# Mutating an antibody Fv against a nuclease

The target is a nuclease from Alphaproteobacteria.

Target sequence: MIALTLIVCLNAAPANCQSENVAFDGSIMQCAMFGQAAAIQHLQGRPKWHLKRYRCDTRRLTDA

Starting Fv, numbered sequentially along each chain: VH: EVQLQQSGPELVKPGASVKMSCKASGYTFTDYSIHWVKQKPGQGLEWIGYIFPYDDDIKYNEKFKGKATLTSDKSSSTAYMELSSLASEDSAVYYCARLLFGENDHYWGQGTLVTVSA VL: NIMMTQSPSSLAVSAGEKVTMSCKSSQSVLFKFLKLDVLAWYQQKPGQSPKLLIYWASTRESGVPDRFTGSGSGTDFTLTISSVQAEDLAVYYCHQALNELTFGGGTKLEIK

Co-folded model of the target and the binder:
Amino acid sequence: MIALTLIVCLNAAPANCQSENVAFDGSIMQCAMFGQAAAIQHLQGRPKWHLKRYRCDTRRLTDA
Amino acid sequence: EVQLQQSGPELVKPGASVKMSCKASGYTFTDYSIHWVKQKPGQGLEWIGYIFPYDDDIKYNEKFKGKATLTSDKSSSTAYMELSSLASEDSAVYYCARLLFGENDHYWGQGTLVTVSA
Amino acid sequence: NIMMTQSPSSLAVSAGEKVTMSCKSSQSVLFKFLKLDVLAWYQQKPGQSPKLLIYWASTRESGVPDRFTGSGSGTDFTLTISSVQAEDLAVYYCHQALNELTFGGGTKLEIK
Repeated sequence: MIALTLIVCLNAAPANCQSENVAFDGSIMQCAMFGQAAAIQHLQGRPKWHLKRYRCDTRRLTDA
Repeated sequence: EVQLQQSGPELVKPGASVKMSCKASGYTFTDYSIHWVKQKPGQGLEWIGYIFPYDDDIKYNEKFKGKATLTSDKSSSTAYMELSSLASEDSAVYYCARLLFGENDHYWGQGTLVTVSA
Repeated sequence: NIMMTQSPSSLAVSAGEKVTMSCKSSQSVLFKFLKLDVLAWYQQKPGQSPKLLIYWASTRESGVPDRFTGSGSGTDFTLTISSVQAEDLAVYYCHQALNELTFGGGTKLEIK
């Protein structure tokens, strides 16, 4: 699993952003190339939010 | 505006090496991979490999292992490719590219022409 | 390594005609995590870098005219130009990015 970190912001208040982690089941290359599509699927049902950027990283997701 | 600016054309002798550059601007260099693609005159596209600058993750097409060496410099937002033991079949245009599957996420450099001649 | 086969290798048509070209992969290009086919179509005009037309098999890139349509799934994909314009003179490449990157050999389109 690759840690896919999304920075997502409110459409109505674009300065209001938060970091959200997604478990990406694929290679680092796939995460780097397909992160926008993963973000779109993650944000389904949340139409007030948009993706500002994403980052892929080989660190494991925290099970916390 | 995202840009990938490649170094100028190279005329080199057989057996030599060449190192070309790809300077990225308009985005966070470490967030996305840089791919390298070969195109011989009048021929198709051939993937060489990628580098992910965040942690220098690198993968080569098996055909180019030992021929190509990919590196990056995060401080200058520049990716590099070195070709070694040059031969006539290495004469081509070499592109760097950010190849993302997303809207307005696809960018190619202008290409670096390498000509190997005696 | 997923091989990509394009056909025809070249064709010539008159402006306004419909063009269809094929891209076949040696195995599925479906990325199961996202349930999307990792297949793109590029246009390369003479002397230029490749330009993305279609990604995810059927999604048109921003600014690409409606006459370009990508279709297909799994291993069989098609690029269709509904009414060819003189400016469409190019070589068209498909490529997959599921497992490494591989490109098809290209389809050269000429306008009579």

All structures and effects on binding described here are computed predictions, not measurements.

## 1. VH Asp31

Q: VH Asp31 forms salt bridges with target Arg53 and Arg55. What happens on mutating aspartate 31 to asparagine?

A: The mutant underperforms in silico, so the starting Fv remains the template, the best design so far. Asparagine only grazes target Ala32, Tyr54 and Arg55, and VL Leu101 loses target Met33. With size nearly unchanged, the missing charge is the likely cause.

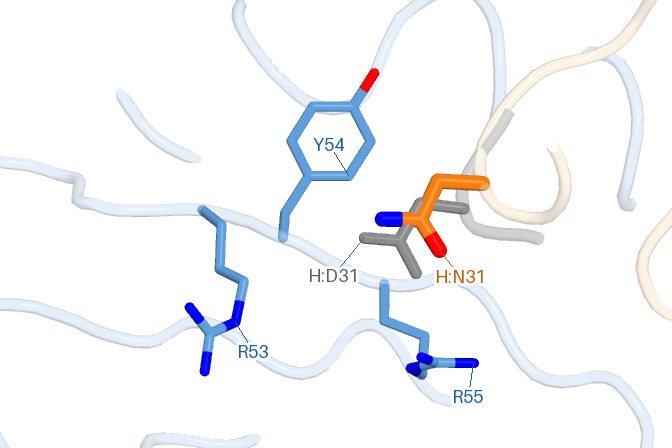
VH aspartate 31 (gray) to asparagine (orange), with target Arg53, Tyr54 and Arg55 (blue). Here and below, any dashes link polar atoms that lie close in one sampled model; the discussion ignores those that don't recur across predictions.

## 2. VH Phe101

Q: VH Phe101, in CDR-H3, lies against target Met33 and Phe34, and its backbone hydrogen-bonds to that methionine's backbone. How does phenylalanine 101 to leucine fare?

A: The calculation disfavors it. Leucine keeps these contacts, although VH Asp105 loses its hydrogen bond to target Gln36. A smaller, nonaromatic side chain may cover this hydrophobic patch less fully.

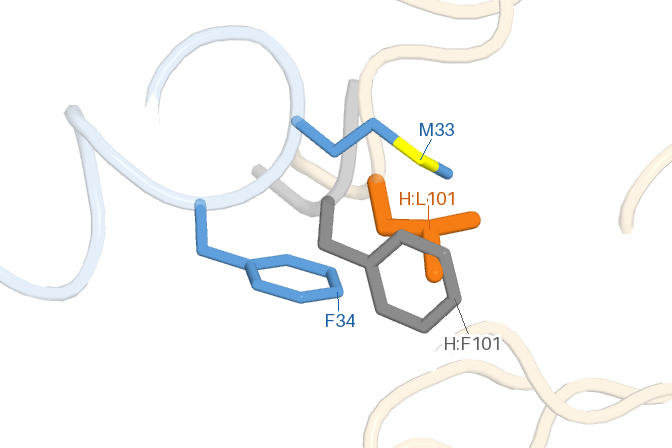
VH phenylalanine 101 to leucine, with target Met33 and Phe34.

## 3. VL Leu101

Q: In CDR-L3, VL Leu101 touches target Met29 and Met33. What follows from leucine 101 to tyrosine?

A: The mutation is predicted to be severely damaging. No reliable binding arrangement emerges, so it is only a guess that the rigid ring is too bulky here.

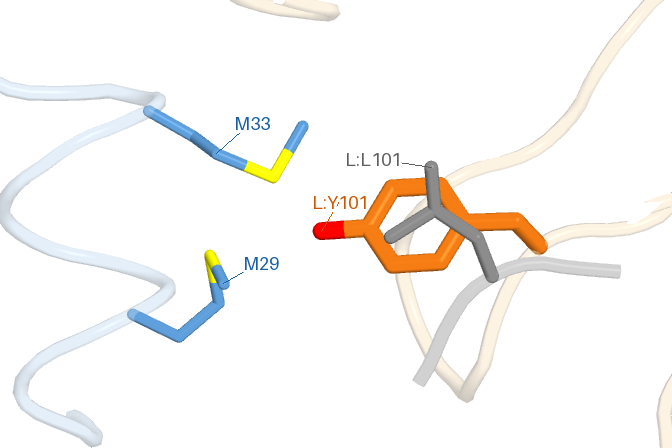
VL leucine 101 to tyrosine, with target Met29 and Met33.

## 4. VL Phe31

Q: VL Phe31, in CDR-L1, nestles among target Phe24, Gly26, Gln30 and Phe34. What does phenylalanine 31 to proline do?

A: It is strongly disfavored by the calculation, and the Fv's placement on the target becomes uncertain. Proline removes the aromatic surface and restricts the loop's backbone, and either could be responsible.

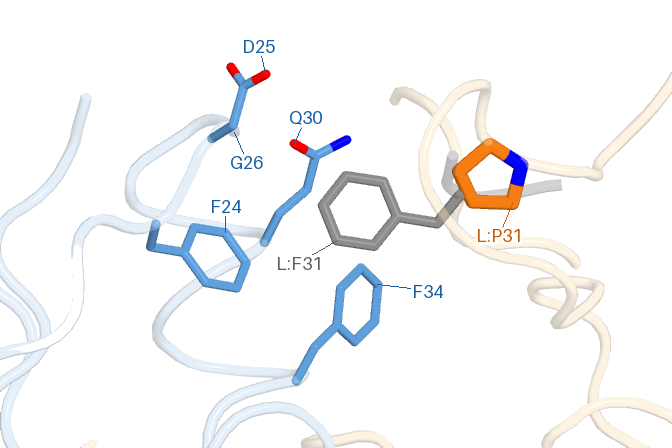
VL phenylalanine 31 to proline, overlaid on the template's pose, with target Phe24, Gly26, Gln30 and Phe34.

## 5. VH Leu100

Q: VH Leu100, in CDR-H3, contacts target Met33. What about leucine 100 to tyrosine?

A: This is predicted to be tolerated, with no clear gain, so the template stays. Tyrosine touches target Ala32 as well as Met33, and VH Ser33 meets target Met29. Losses elsewhere may offset this: VH Tyr32, Phe52 and Asp55 give up interactions with target Tyr54, Cys56 and Thr58, respectively.

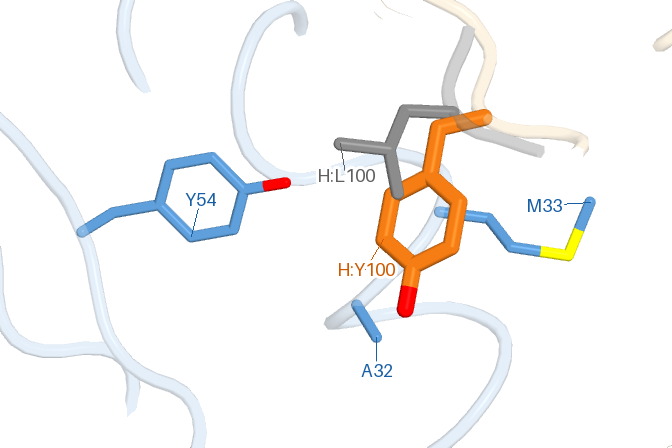
VH leucine 100 to tyrosine, with target Ala32, Met33 and Tyr54.

## 6. VH Tyr32

Q: VH Tyr32, in CDR-H1, leans on target Tyr54. How does tyrosine 32 to leucine compare?

A: It performs about equally in silico and is not adopted. Leucine keeps the contact, suggesting that a ring is optional here. VH Asp31 loses its salt bridge to target Arg55 without evident net cost.

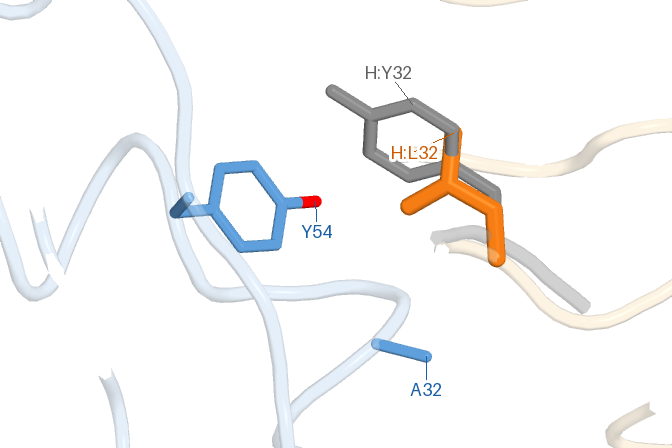
VH tyrosine 32 to leucine, with target Ala32 and Tyr54.

## 7. VH His35

Q: VH His35, in CDR-H1, sits against target Met29. What is the effect of histidine 35 to tyrosine?

A: It is predicted to destabilize the complex greatly, leaving no trustworthy structure to inspect. This position usually lies near the junction of VH and VL, where a larger ring may not fit.

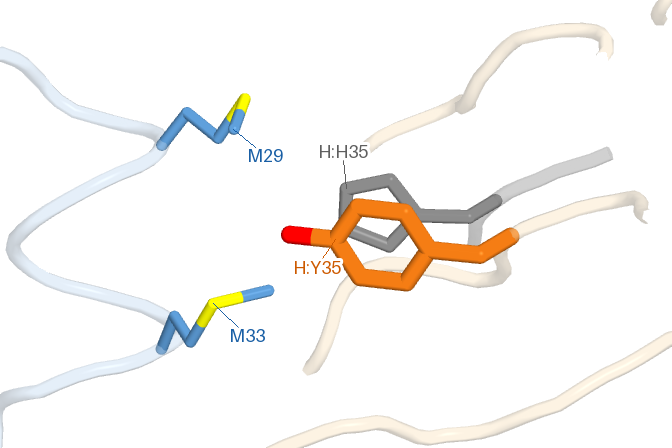
VH histidine 35 to tyrosine, with target Met29 and Met33.

## 8. VH Phe52

Q: VH Phe52, in CDR-H2, touches target Ile28 and Cys56. What comes of phenylalanine 52 to tyrosine?

A: The mutant outperforms the template in silico and replaces it. Tyrosine retains those contacts, reaches target Ala32 and hydrogen-bonds to the backbone of target Cys56. Meanwhile, VH Trp47 takes over from VL Leu101 against target Met29. The benefit probably comes from a hydroxyl that finds a partner while the ring stays packed.

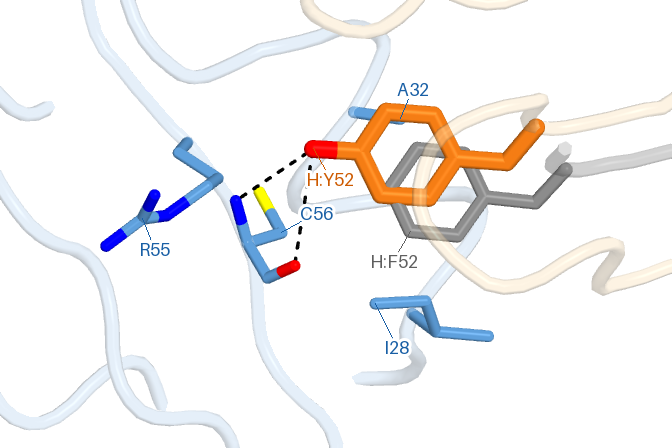
VH phenylalanine 52 to tyrosine, with target Ile28, Ala32, Arg55 and Cys56.

## 9. VL Val38

Q: VL Val38, in CDR-L1, contacts target Phe34. Does valine 38 to isoleucine make a difference?

A: Yes, the calculation disfavors it. Isoleucine touches the same residue, so the contacts do not explain the decline.

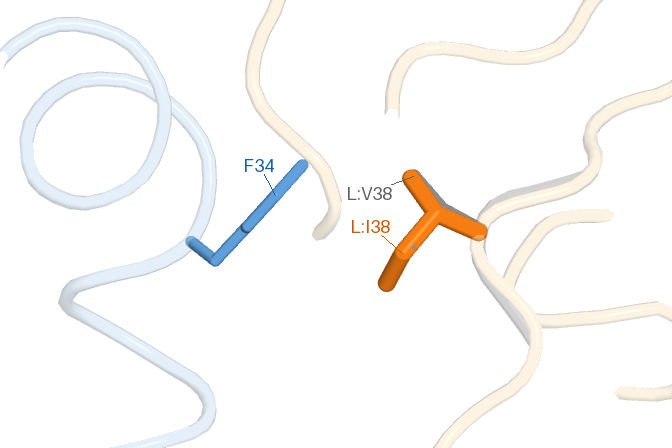
VL valine 38 to isoleucine, with target Phe34.

## 10. VL Leu34

Q: VL Leu34, in CDR-L1, rests on the target's helical Ala38 and Gln41, with a backbone hydrogen bond to the latter. How does leucine 34 to isoleucine fare?

A: It underperforms in silico, although these interactions persist and VH Leu100 gains contact with target Tyr54. The contacts offer no explanation; branching nearer the backbone may suit the loop less well.

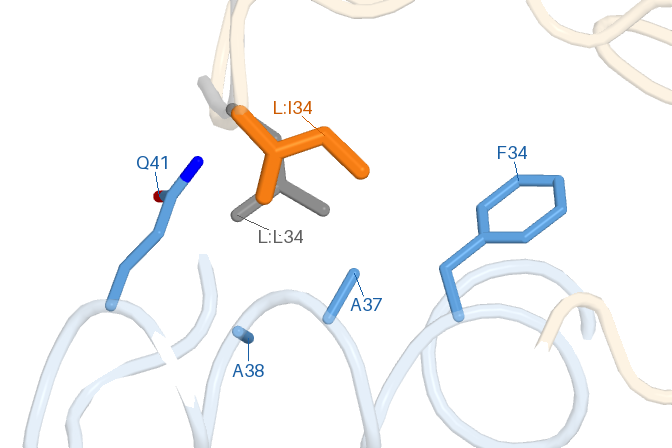
VL leucine 34 to isoleucine, with target Phe34, Ala37, Ala38 and Gln41.

## 11. VL Leu101

Q: In the current template, VL Leu101 touches target Met33. What does leucine 101 to isoleucine bring?

A: The mutation is predicted to be neutral and is not kept. Isoleucine contacts both target Met29 and Met33. Given the earlier tyrosine result, this site seems to suit an aliphatic side chain of about leucine's size.

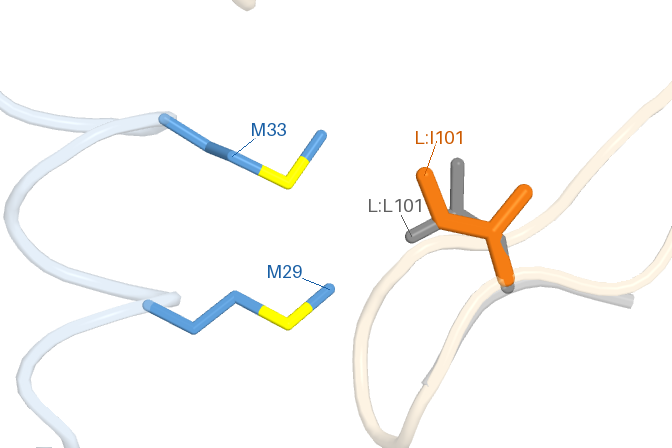
VL leucine 101 to isoleucine, with target Met29 and Met33.

## 12. VL Phe33

Q: VL Phe33, in CDR-L1, lies along target Phe24 and Asp25. What happens with phenylalanine 33 to tyrosine?

A: The mutant is disfavored by the calculation. Tyrosine preserves the packing and adds a hydrogen bond to the backbone of target Ala23, so the contacts alone do not account for this. Perhaps the bond fails to repay the cost of stripping water from the hydroxyl.

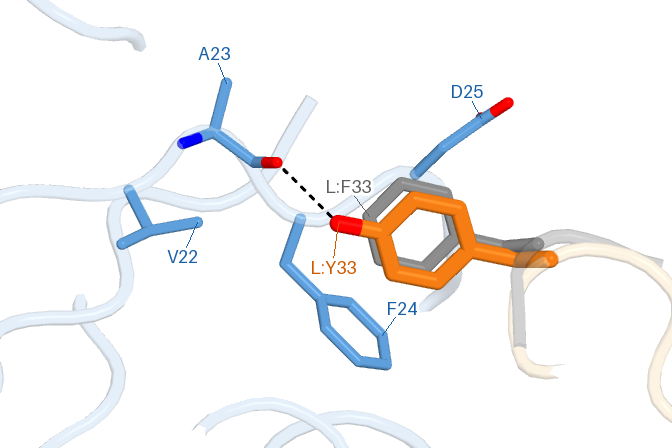
VL phenylalanine 33 to tyrosine, with target Val22, Ala23, Phe24 and Asp25.

## 13. VH Tyr52

Q: VH Tyr52 touches target Ile28, Ala32 and Cys56 and hydrogen-bonds to that cysteine's backbone. What follows from tyrosine 52 to glutamate?

A: The complex is predicted to be destabilized. Glutamate merely brushes target Ala32, while VH His35, Trp47 and Tyr54 lose target Met33, Met29 and Asp57, respectively. A charged, flexible side chain probably cannot replace a ring on this largely nonpolar surface.

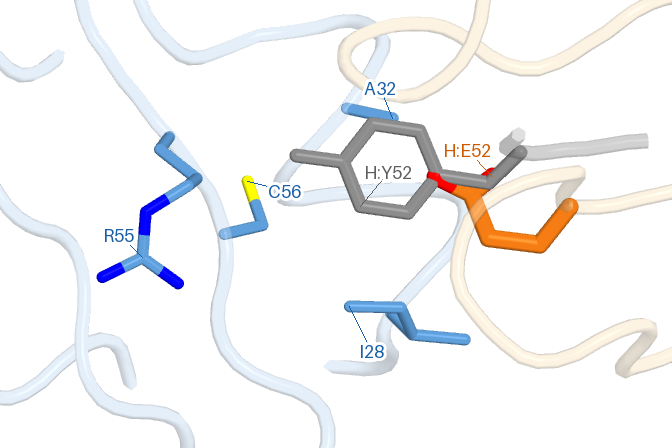
VH tyrosine 52 to glutamate, with target Ile28, Ala32, Arg55 and Cys56.

## 14. VH Phe101

Q: VH Phe101 still covers target Met33 and Phe34, with its backbone hydrogen bond to the methionine. What about phenylalanine 101 to tryptophan?

A: The calculation favors this mutant, which becomes the template. Tryptophan keeps the same interactions. The order of tryptophan over phenylalanine over leucine suggests that a broader aromatic face helps. VH Asp105 loses its bond to target Gln36 with both replacements, so that loss cannot explain their opposite outcomes.

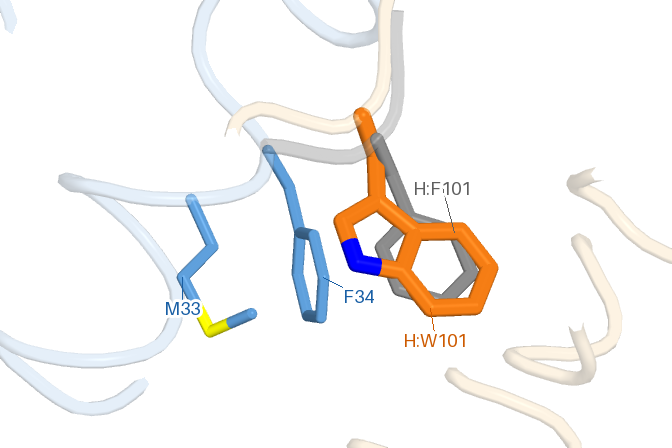
VH phenylalanine 101 to tryptophan, with target Met33 and Phe34.

## 15. VL Ala97

Q: VL Ala97, in CDR-L3, touches target Met33. What is the effect of alanine 97 to leucine?

A: The mutant underperforms by a wide margin in silico. Leucine still meets target Met33, and VH Leu100 gains that contact, but VH Trp101 and VL Leu101 lose it. The added bulk probably pushes these neighbors away from the methionine.

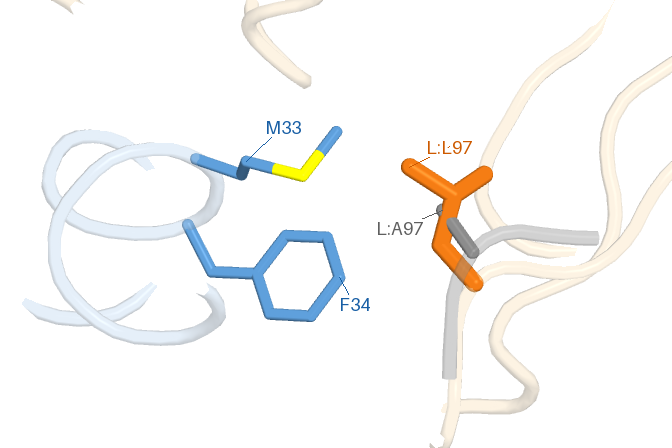
VL alanine 97 to leucine, with target Met33 and Phe34.

## 16. VH Asp55

Q: VH Asp55, in CDR-H2, now makes only glancing contact with target Thr58. How does aspartate 55 to isoleucine compare?

A: It is predicted to be advantageous and joins the template. Isoleucine settles against target Ile28 and Asp57, while VH Tyr54 loses the latter. Trading a little-used charge near a target aspartate for nonpolar packing is the likely benefit.

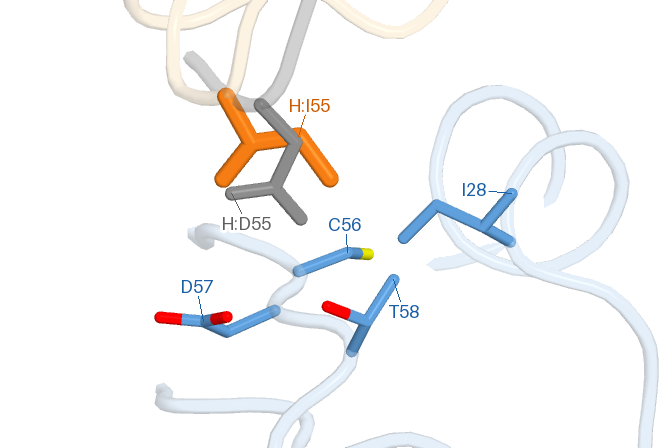
VH aspartate 55 to isoleucine, with target Ile28, Cys56, Asp57 and Thr58.

## What the predictions favor

The best design carries three VH mutations: phenylalanine 52 to tyrosine, phenylalanine 101 to tryptophan and aspartate 55 to isoleucine. It far outperforms the starting Fv in silico, and its interface is modelled with confidence.

Final Fv: VH: EVQLQQSGPELVKPGASVKMSCKASGYTFTDYSIHWVKQKPGQGLEWIGYIYPYIDDIKYNEKFKGKATLTSDKSSSTAYMELSSLASEDSAVYYCARLLWGENDHYWGQGTLVTVSA VL: NIMMTQSPSSLAVSAGEKVTMSCKSSQSVLFKFLKLDVLAWYQQKPGQSPKLLIYWASTRESGVPDRFTGSGSGTDFTLTISSVQAEDLAVYYCHQALNELTFGGGTKLEIK

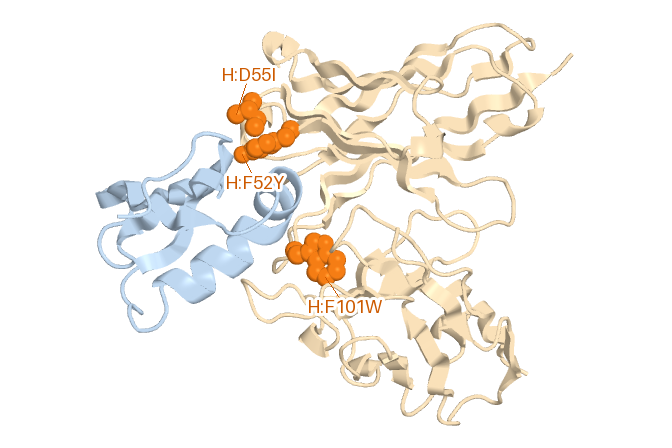
The final complex, with the target pale blue, the Fv pale orange and the mutated side chains as orange spheres.

The predictions favor a closely fitted hydrophobic surface around the target's helical Met29, Met33 and Phe34. That means a broad aromatic at VH 101, a small residue at VL 97, leucine or isoleucine at VL 101, and histidine retained at VH 35. VH Trp47, VH Tyr50 and VL Trp56 also line this patch, though no mutant tests them.

Around target Ile28, Cys56 and Asp57, they favor tyrosine at VH 52, for its packing and hydrogen bond, and nonpolar isoleucine at VH 55. Near target Arg53 and Arg55, they prefer a negative charge at VH 31. In CDR-L1, VL Phe31, Phe33, Leu34 and Val38 each fare better than the replacement tried, whereas VH 32 and VH 100 allow some latitude.

The calculations argue most strongly against extra bulk at VH 35, VL 97 and VL 101 and against proline at VL 31, and they also disfavor glutamate at VH 52. A new contact or hydrogen bond does not by itself ensure better predicted binding: the same added hydroxyl is favored at VH 52 and disfavored at VL 33.